Nanobody variants against PilT

The target is the twitching motility protein PilT from Bacteroidota.

Target sequence: MRVFIDANILVAVVNKEYPLYTYASRALSWITANRHQPVTTSVSLAITYYFAEKKHGTVSAKERIALLADHLMIADCGKTEVTQAATEKKVKDFEDGLQYFAALNTGCSCLVTENVKDFYFSKIDVLTAKGFLLKVYGERG

Starting nanobody, numbered sequentially along the chain: QLQLVESGGGLVQAGGSMRLSCAASRNIELLRIGWHRQAPGKQRELVAKIFHQGTDYADSVKGRFTISRDNTKNTVYLQMNSLKVEDTAVYYCAALVAFTLDDYWGQGTQVTVSS

Co-folded model of the target and the binder:
Amino acid sequence: MRVFIDANILVAVVNKEYPLYTYASRALSWITANRHQPVTTSVSLAITYYFAEKKHGTVSAKERIALLADHLMIADCGKTEVTQAATEKKVKDFEDGLQYFAALNTGCSCLVTENVKDFYFSKIDVLTAKGFLLKVYGERG
Amino acid sequence: QLQLVESGGGLVQAGGSMRLSCAASRNIELLRIGWHRQAPGKQRELVAKIFHQGTDYADSVKGRFTISRDNTKNTVYLQMNSLKVEDTAVYYCAALVAFTLDDYWGQGTQVTVSS
């Protein structure tokens, strides 16, 4: 399956922000270790870079972004997704709209975010990092 | 806990070749693995790294060294050709785990290039 990863999850990993870091790093590792595909956008990575640079400086932030990008699918987020995000009345935050439509158009089966309420209109599952782990470990049992 | 064990170092004449191996104690698919070296009295420097869809090399070794991996053996290799006295150093294997950002280091293997 393809799992879309919101920028706030990536920020927690890059900046090691506890307690979310624990769940976020485990969720991403589980997705790849089980031959699934974590997905994000270049916009999501730009947001992640902004917070990583603030904490670690430019050189370290670039290294951290490059490491993440090496293990993520970067979904198309061009004119189609921009138009969808701009015209969807249920989307309040434009960047959330970009991520959502990129996830849909790339065939993601769920979206992992800490802002679940911002995606109340979603046609795919929206889970926190902790909620994702509970779901996938529960499905094993 | 990830363990990294380097092997293949030793003495070689200038112009010769040598292959280093880095065996990991577990699966390497989520690892960015690289070779670093430290000459006496110098800072440790990156030599080569291998990631999911590419490789990167220090300018001083481009065209002479090749990094590769075998995921079935959990091993990363550094093929060193056209060795120079300046390549003399302790070579370390290092791994960075993709989604935890934890790093791990081997104990190092000595490479000595004699003229």
């Amino acid at each position: 399956m393809r799992v879309f990863i919101d920028a706030n999850i990536l920020v927690a990993v890059v900046n090691k922000e506890y307690p979310l870091y624990t769940y976020a790093s485990r969720a991403l590792s589980w997705i790849t270790a089980n031959r699934h595909q974590p997905v994000t956008t270049s916009v999501s990575l730009a947001i992640t870079y902004y917070f990583a640079e603030k904490k670690h400086g430019t050189v370290s932030a670039k290294e951290r972004i490059a490491l993440l990008a090496d293990h993520l699918m970067i979904a198309d987020c061009g004119k189609t997704e921009v138009t969808q995000a701009a015209t969807e009345k249920k989307v309040k935050d434009f960047e959330d709209g970009l991520q959502y439509f990129a996830a849909l158009n790339t065939g993601c089966s769920c979206l992992v975010t800490e802002n679940v309420k911002d995606f109340y209109f979603s046609k795919i599952d929206v889970l926190t990092a902790k909620g994702f782990l509970l779901k996938v470990y529960g499905e094993r049992g | 806990q990830l363990q990294l064990v380097e092997s293949g170092g030793g003495l070689v004449q200038a112009g010769g070749s040598m292959r280093l191996s880095c065996a990991a104690s577990r699966n390497i698919e989520l690892l960015r693995i690289g070779w670093h070296r430290q000459a006496p009295g110098k800072q440790r420097e990156l030599v080569a790294k291998i990631f999911h869809q590419g490789t990167d090399y220090a300018d001083s070794v481009k065209g002479r060294f090749t990094i590769s991996r075998d995921n079935t053996k959990n091993t990363v290799y550094l093929q060193m050709n056209s060795l120079k006295v300046e390549d003399t150093a302790v070579y370390y294997c290092a791994a960075l785990v993709a989604f935890t950002l934890d790093d791990y280091w081997g104990q190092g293997t000595q490479v000595t290039v004699s003229s």

All structures and binding changes here are computed predictions, with nothing measured at the bench.

Step 1. The R32N/D102Y variant is predicted to engage the target less strongly than the parent sequence, here the starting design. In the parent, binder R32 in CDR1 rests on target L67, and binder D102 in CDR3 forms a salt bridge with target K16. The variant has no reliable placement, and the effects of the two swaps cannot be separated. Both are dropped.

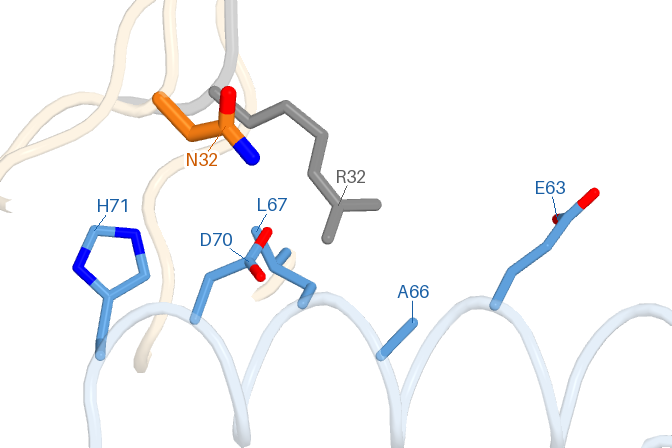
R32N, with the old side chain gray, the new one orange, and target E63, A66, L67, D70 and H71 blue. Throughout, dashed lines are the polar contacts of just the one model drawn; some don't hold up in repeat predictions, and the text doesn't count them.

Step 2. Judged against the parent sequence, the L101D variant's modelled hold is looser. Binder L101 in CDR3 sits against target V14, R64 and L67, while the aspartate version cannot be placed with confidence. Burying a charge among these largely nonpolar contacts probably costs too much, even near an arginine. Leucine stays.

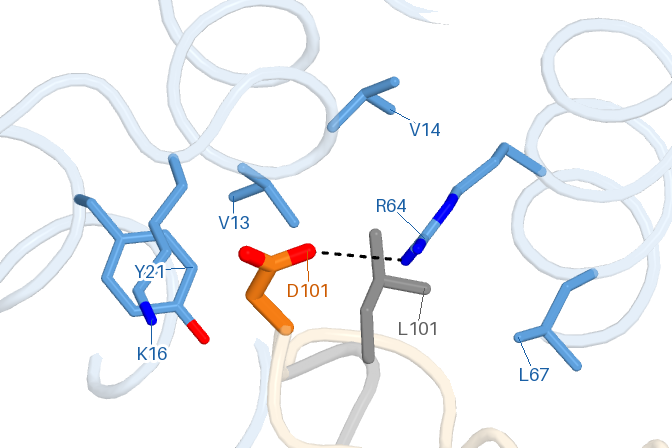
L101D among target V13, V14, K16, Y21, R64 and L67.

Step 3. Computationally, the binder carrying F99R binds unfavorably compared with the parent sequence. The ring of binder F99 in CDR3 lies against target L28, L68, H71 and L72. Arginine gives no dependable complex, plausibly because a long, charged side chain suits this leucine-rich patch poorly. The swap is discarded.

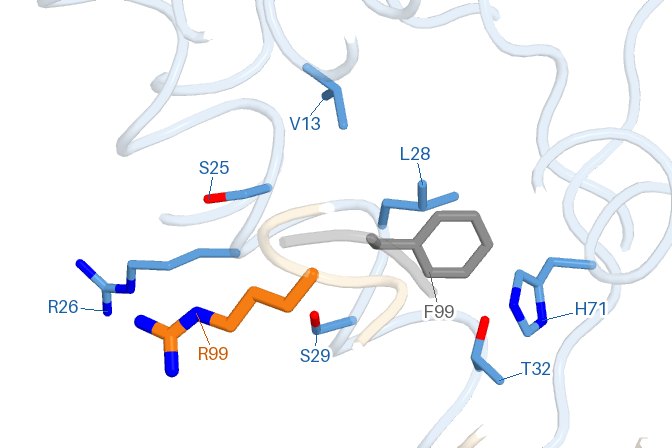
F99R with target V13, S25, R26, L28, S29, T32 and H71.

Step 4. Note on L101E: it weakens predicted affinity. The leucine's contacts with target V14, R64 and L67 give way to an uncertain arrangement. Glutamate reaches farther than aspartate and still loses, which suggests that charge is the difficulty. The parent sequence stands.

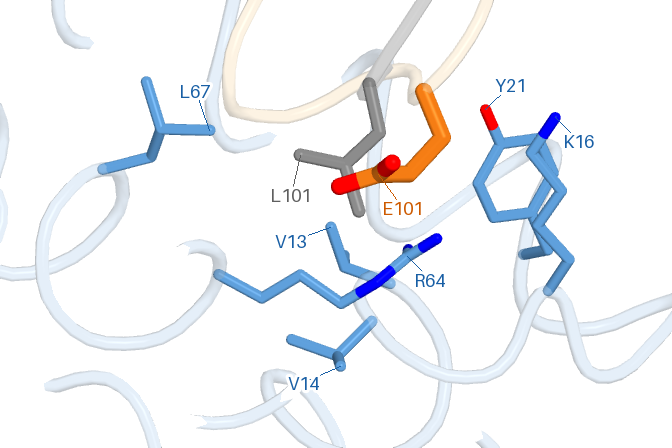
L101E beside target V13, V14, K16, Y21, R64 and L67.

Step 5. Think of Q53S as an upgrade to predicted binding. Binder Q53 in CDR2 has a backbone hydrogen bond to target D70. Serine keeps it and also bonds to D70 through its side chain, probably because the short hydroxyl group sits at a convenient distance from the carboxylate. Q53S enters the parent sequence.

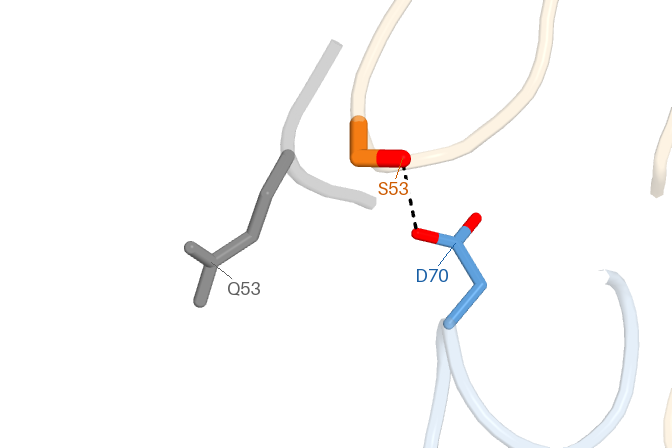
Q53S next to target D70.

Step 6. Modelled binding after L30S/S53R is reduced. In the parent sequence, binder L30 in CDR1 leans on target T32 and H71, while binder S53 hydrogen-bonds to target D70. The variant finds no convincing position. Lost packing, the missing hydroxyl at position 53, or both could be responsible, and neither swap is kept.

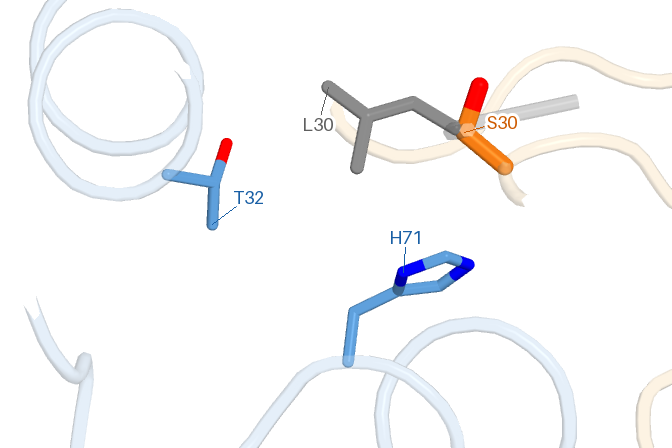
L30S near target T32 and H71.

Step 7. The L101M variant is predicted to engage the target more strongly than the parent sequence. Leucine touches target V14, R64 and L67 and makes a backbone hydrogen bond to target K16. Methionine retains the V14, R64 and K16 contacts and trades L67 for target V13 and L68. Its flexible, unbranched chain may settle farther into this nonpolar site. Elsewhere, binder K49 gains a salt bridge with target E63, which may also contribute. L101M is carried forward.

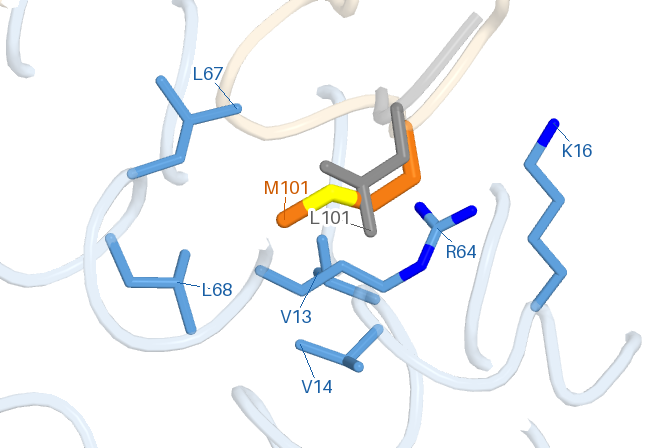
L101M among target V13, V14, K16, R64, L67 and L68.

Step 8. Judged against the parent sequence, the M101F variant's predicted hold is neither firmer nor looser. Phenylalanine preserves the methionine's contacts and also reaches target L67. The site appears to accept hydrophobic side chains of different shapes, though the added contact brings no evident gain. Methionine stays.

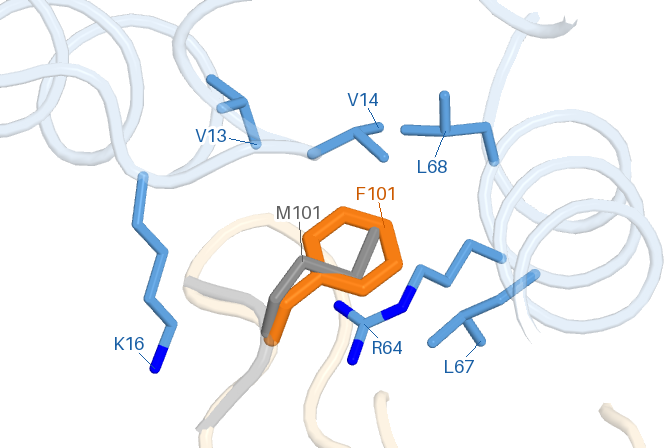
M101F with target V13, V14, K16, R64, L67 and L68.

Step 9. Computationally, the binder carrying A98I binds very unfavorably compared with the parent sequence. The methyl group of binder A98 in CDR3 fits against target L67 and H71. With isoleucine, no trustworthy complex emerges. A likely reading is that the loop lies too close to the target helix to admit a bulkier group. Alanine is retained.

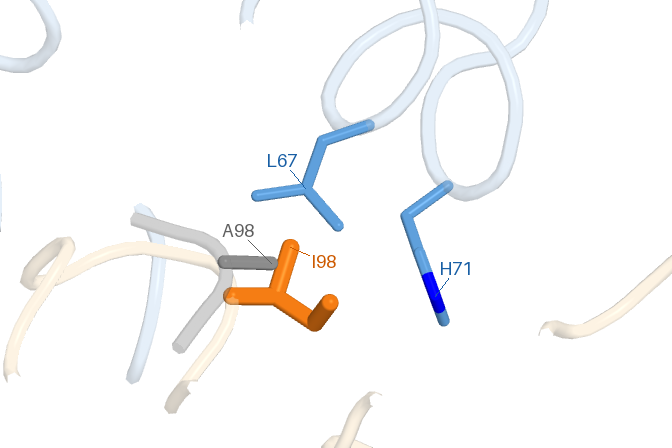
A98I beside target L67 and H71.

Step 10. Note on M101D: it greatly weakens predicted affinity. Methionine's packing against target V13, V14, R64 and L68 gives way to an unresolved placement. As with the earlier acids here, a carboxylate seems a poor substitute for a hydrophobic side chain. The swap is dropped.

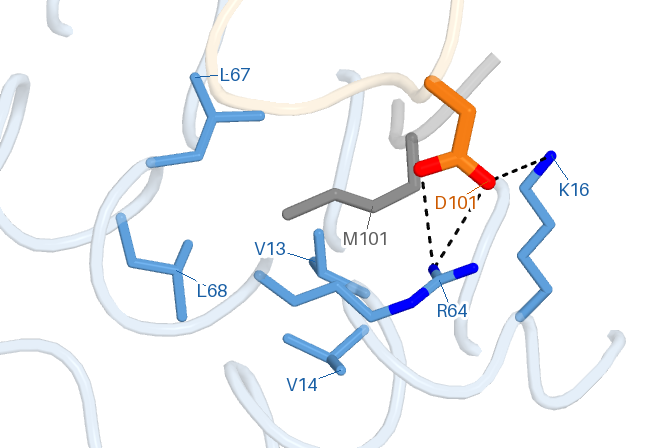
M101D among target V13, V14, K16, R64, L67 and L68.

Step 11. Think of F99T as a neutral swap for modelled binding. Phenylalanine covers target L28, T32, L68, H71 and L72, whereas threonine touches only target L28 and S29 and hydrogen-bonds to S29. The new bond may offset the lost packing, so an aromatic ring does not look essential. The parent sequence keeps F99.

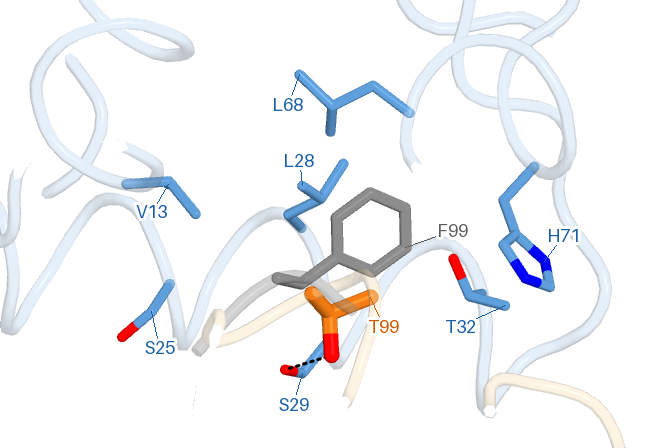
F99T with target V13, S25, L28, S29, T32, L68 and H71.

Step 12. Predicted binding after A98L is sharply reduced. Alanine nestles against target L67 and H71, but the leucine variant cannot be positioned reliably. Leucine branches farther from the backbone than isoleucine does, so their shared result points toward size as the problem. Alanine stays.

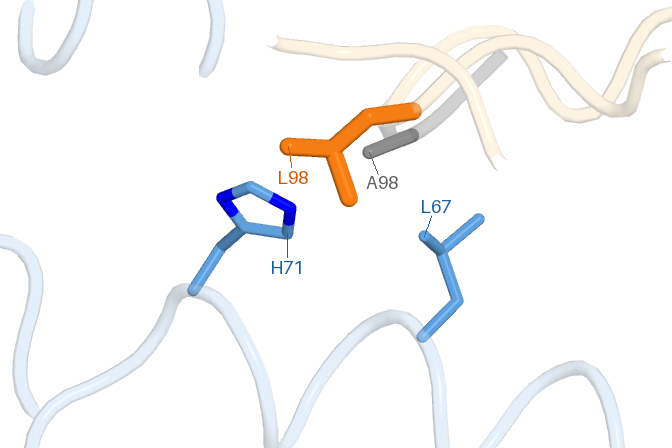
A98L beside target L67 and H71.

Step 13. The D102I variant is expected to engage the target about as strongly as the parent sequence. The salt bridge to target K16 disappears, and isoleucine only grazes target K16 and Y21. That bridge apparently adds little, as often happens when water competes for charged groups. D102 is retained.

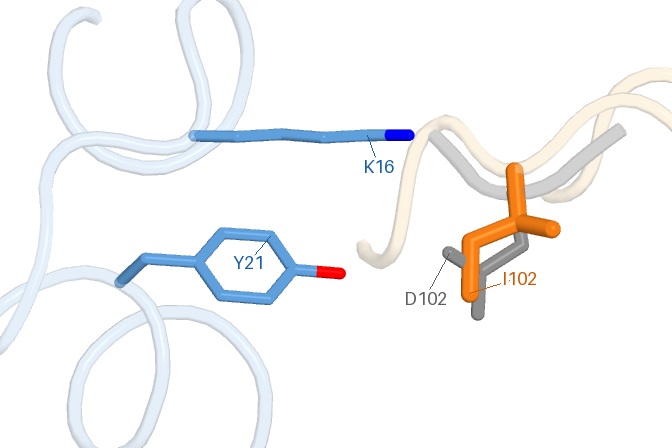
D102I near target K16 and Y21.

Step 14. Judged against the parent sequence, the R32L variant's computed hold is much firmer. In the current parent, binder R32 forms a salt bridge with target E63 and rests on target L67. Leucine gives up the bridge and packs against both residues. A compact nonpolar group probably fits this helix face better than a long, charged one, and binder K49 is available to pair with E63. R32L joins the parent sequence.

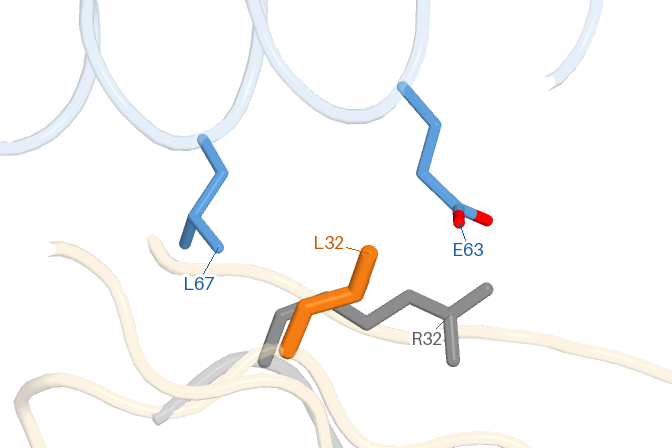
R32L with target E63 and L67.

Step 15. Computationally, the binder carrying F51R/H52K binds favorably compared with the parent sequence. In CDR2, binder F51 touches target A66. Arginine keeps that contact and adds packing and a salt bridge with target D70. Lysine at position 52 preserves the histidine's backbone hydrogen bond and packing with D70 and also reaches target H71. Meanwhile, binder S53 loses its backbone hydrogen bond to D70. More positive charge around this acidic residue plausibly outweighs that loss, although neither swap can be credited alone. Both are kept.

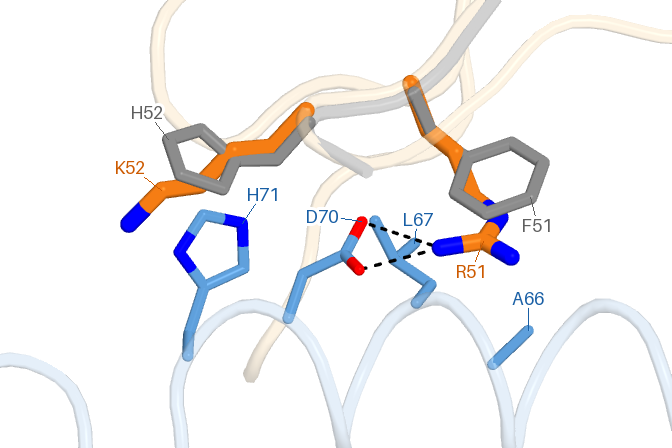
F51R/H52K with target A66, L67, D70 and H71.

The best design overall carries R32L/F51R/H52K/Q53S/L101M. Its interface is modelled with confidence, and its predicted binding is far better than that of the start.

Final sequence: QLQLVESGGGLVQAGGSMRLSCAASRNIELLLIGWHRQAPGKQRELVAKIRKSGTDYADSVKGRFTISRDNTKNTVYLQMNSLKVEDTAVYYCAALVAFTMDDYWGQGTQVTVSS

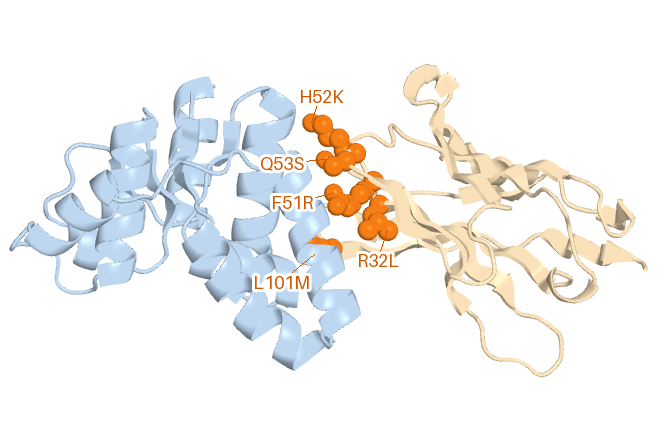
The final complex, with the target pale blue, the binder pale orange, and side chains that differ from the start as orange spheres.

The predictions favor a binder that covers the nonpolar surface around target V13, V14, L67 and L68. Binder position 101 needs a sizeable hydrophobic side chain, with methionine and phenylalanine comparable and leucine behind. Position 98 does best as a small alanine, and position 32 much prefers leucine to arginine. Position 99 accepts either phenylalanine's broad packing or threonine's hydrogen bond, while the salt bridge from position 102 appears dispensable.

Around target D70, the predictions favor polar and basic partners: serine at binder position 53, with arginine and lysine together at 51 and 52. The choices to avoid are acids at binder position 101, bulky side chains at 98, and arginine at 99.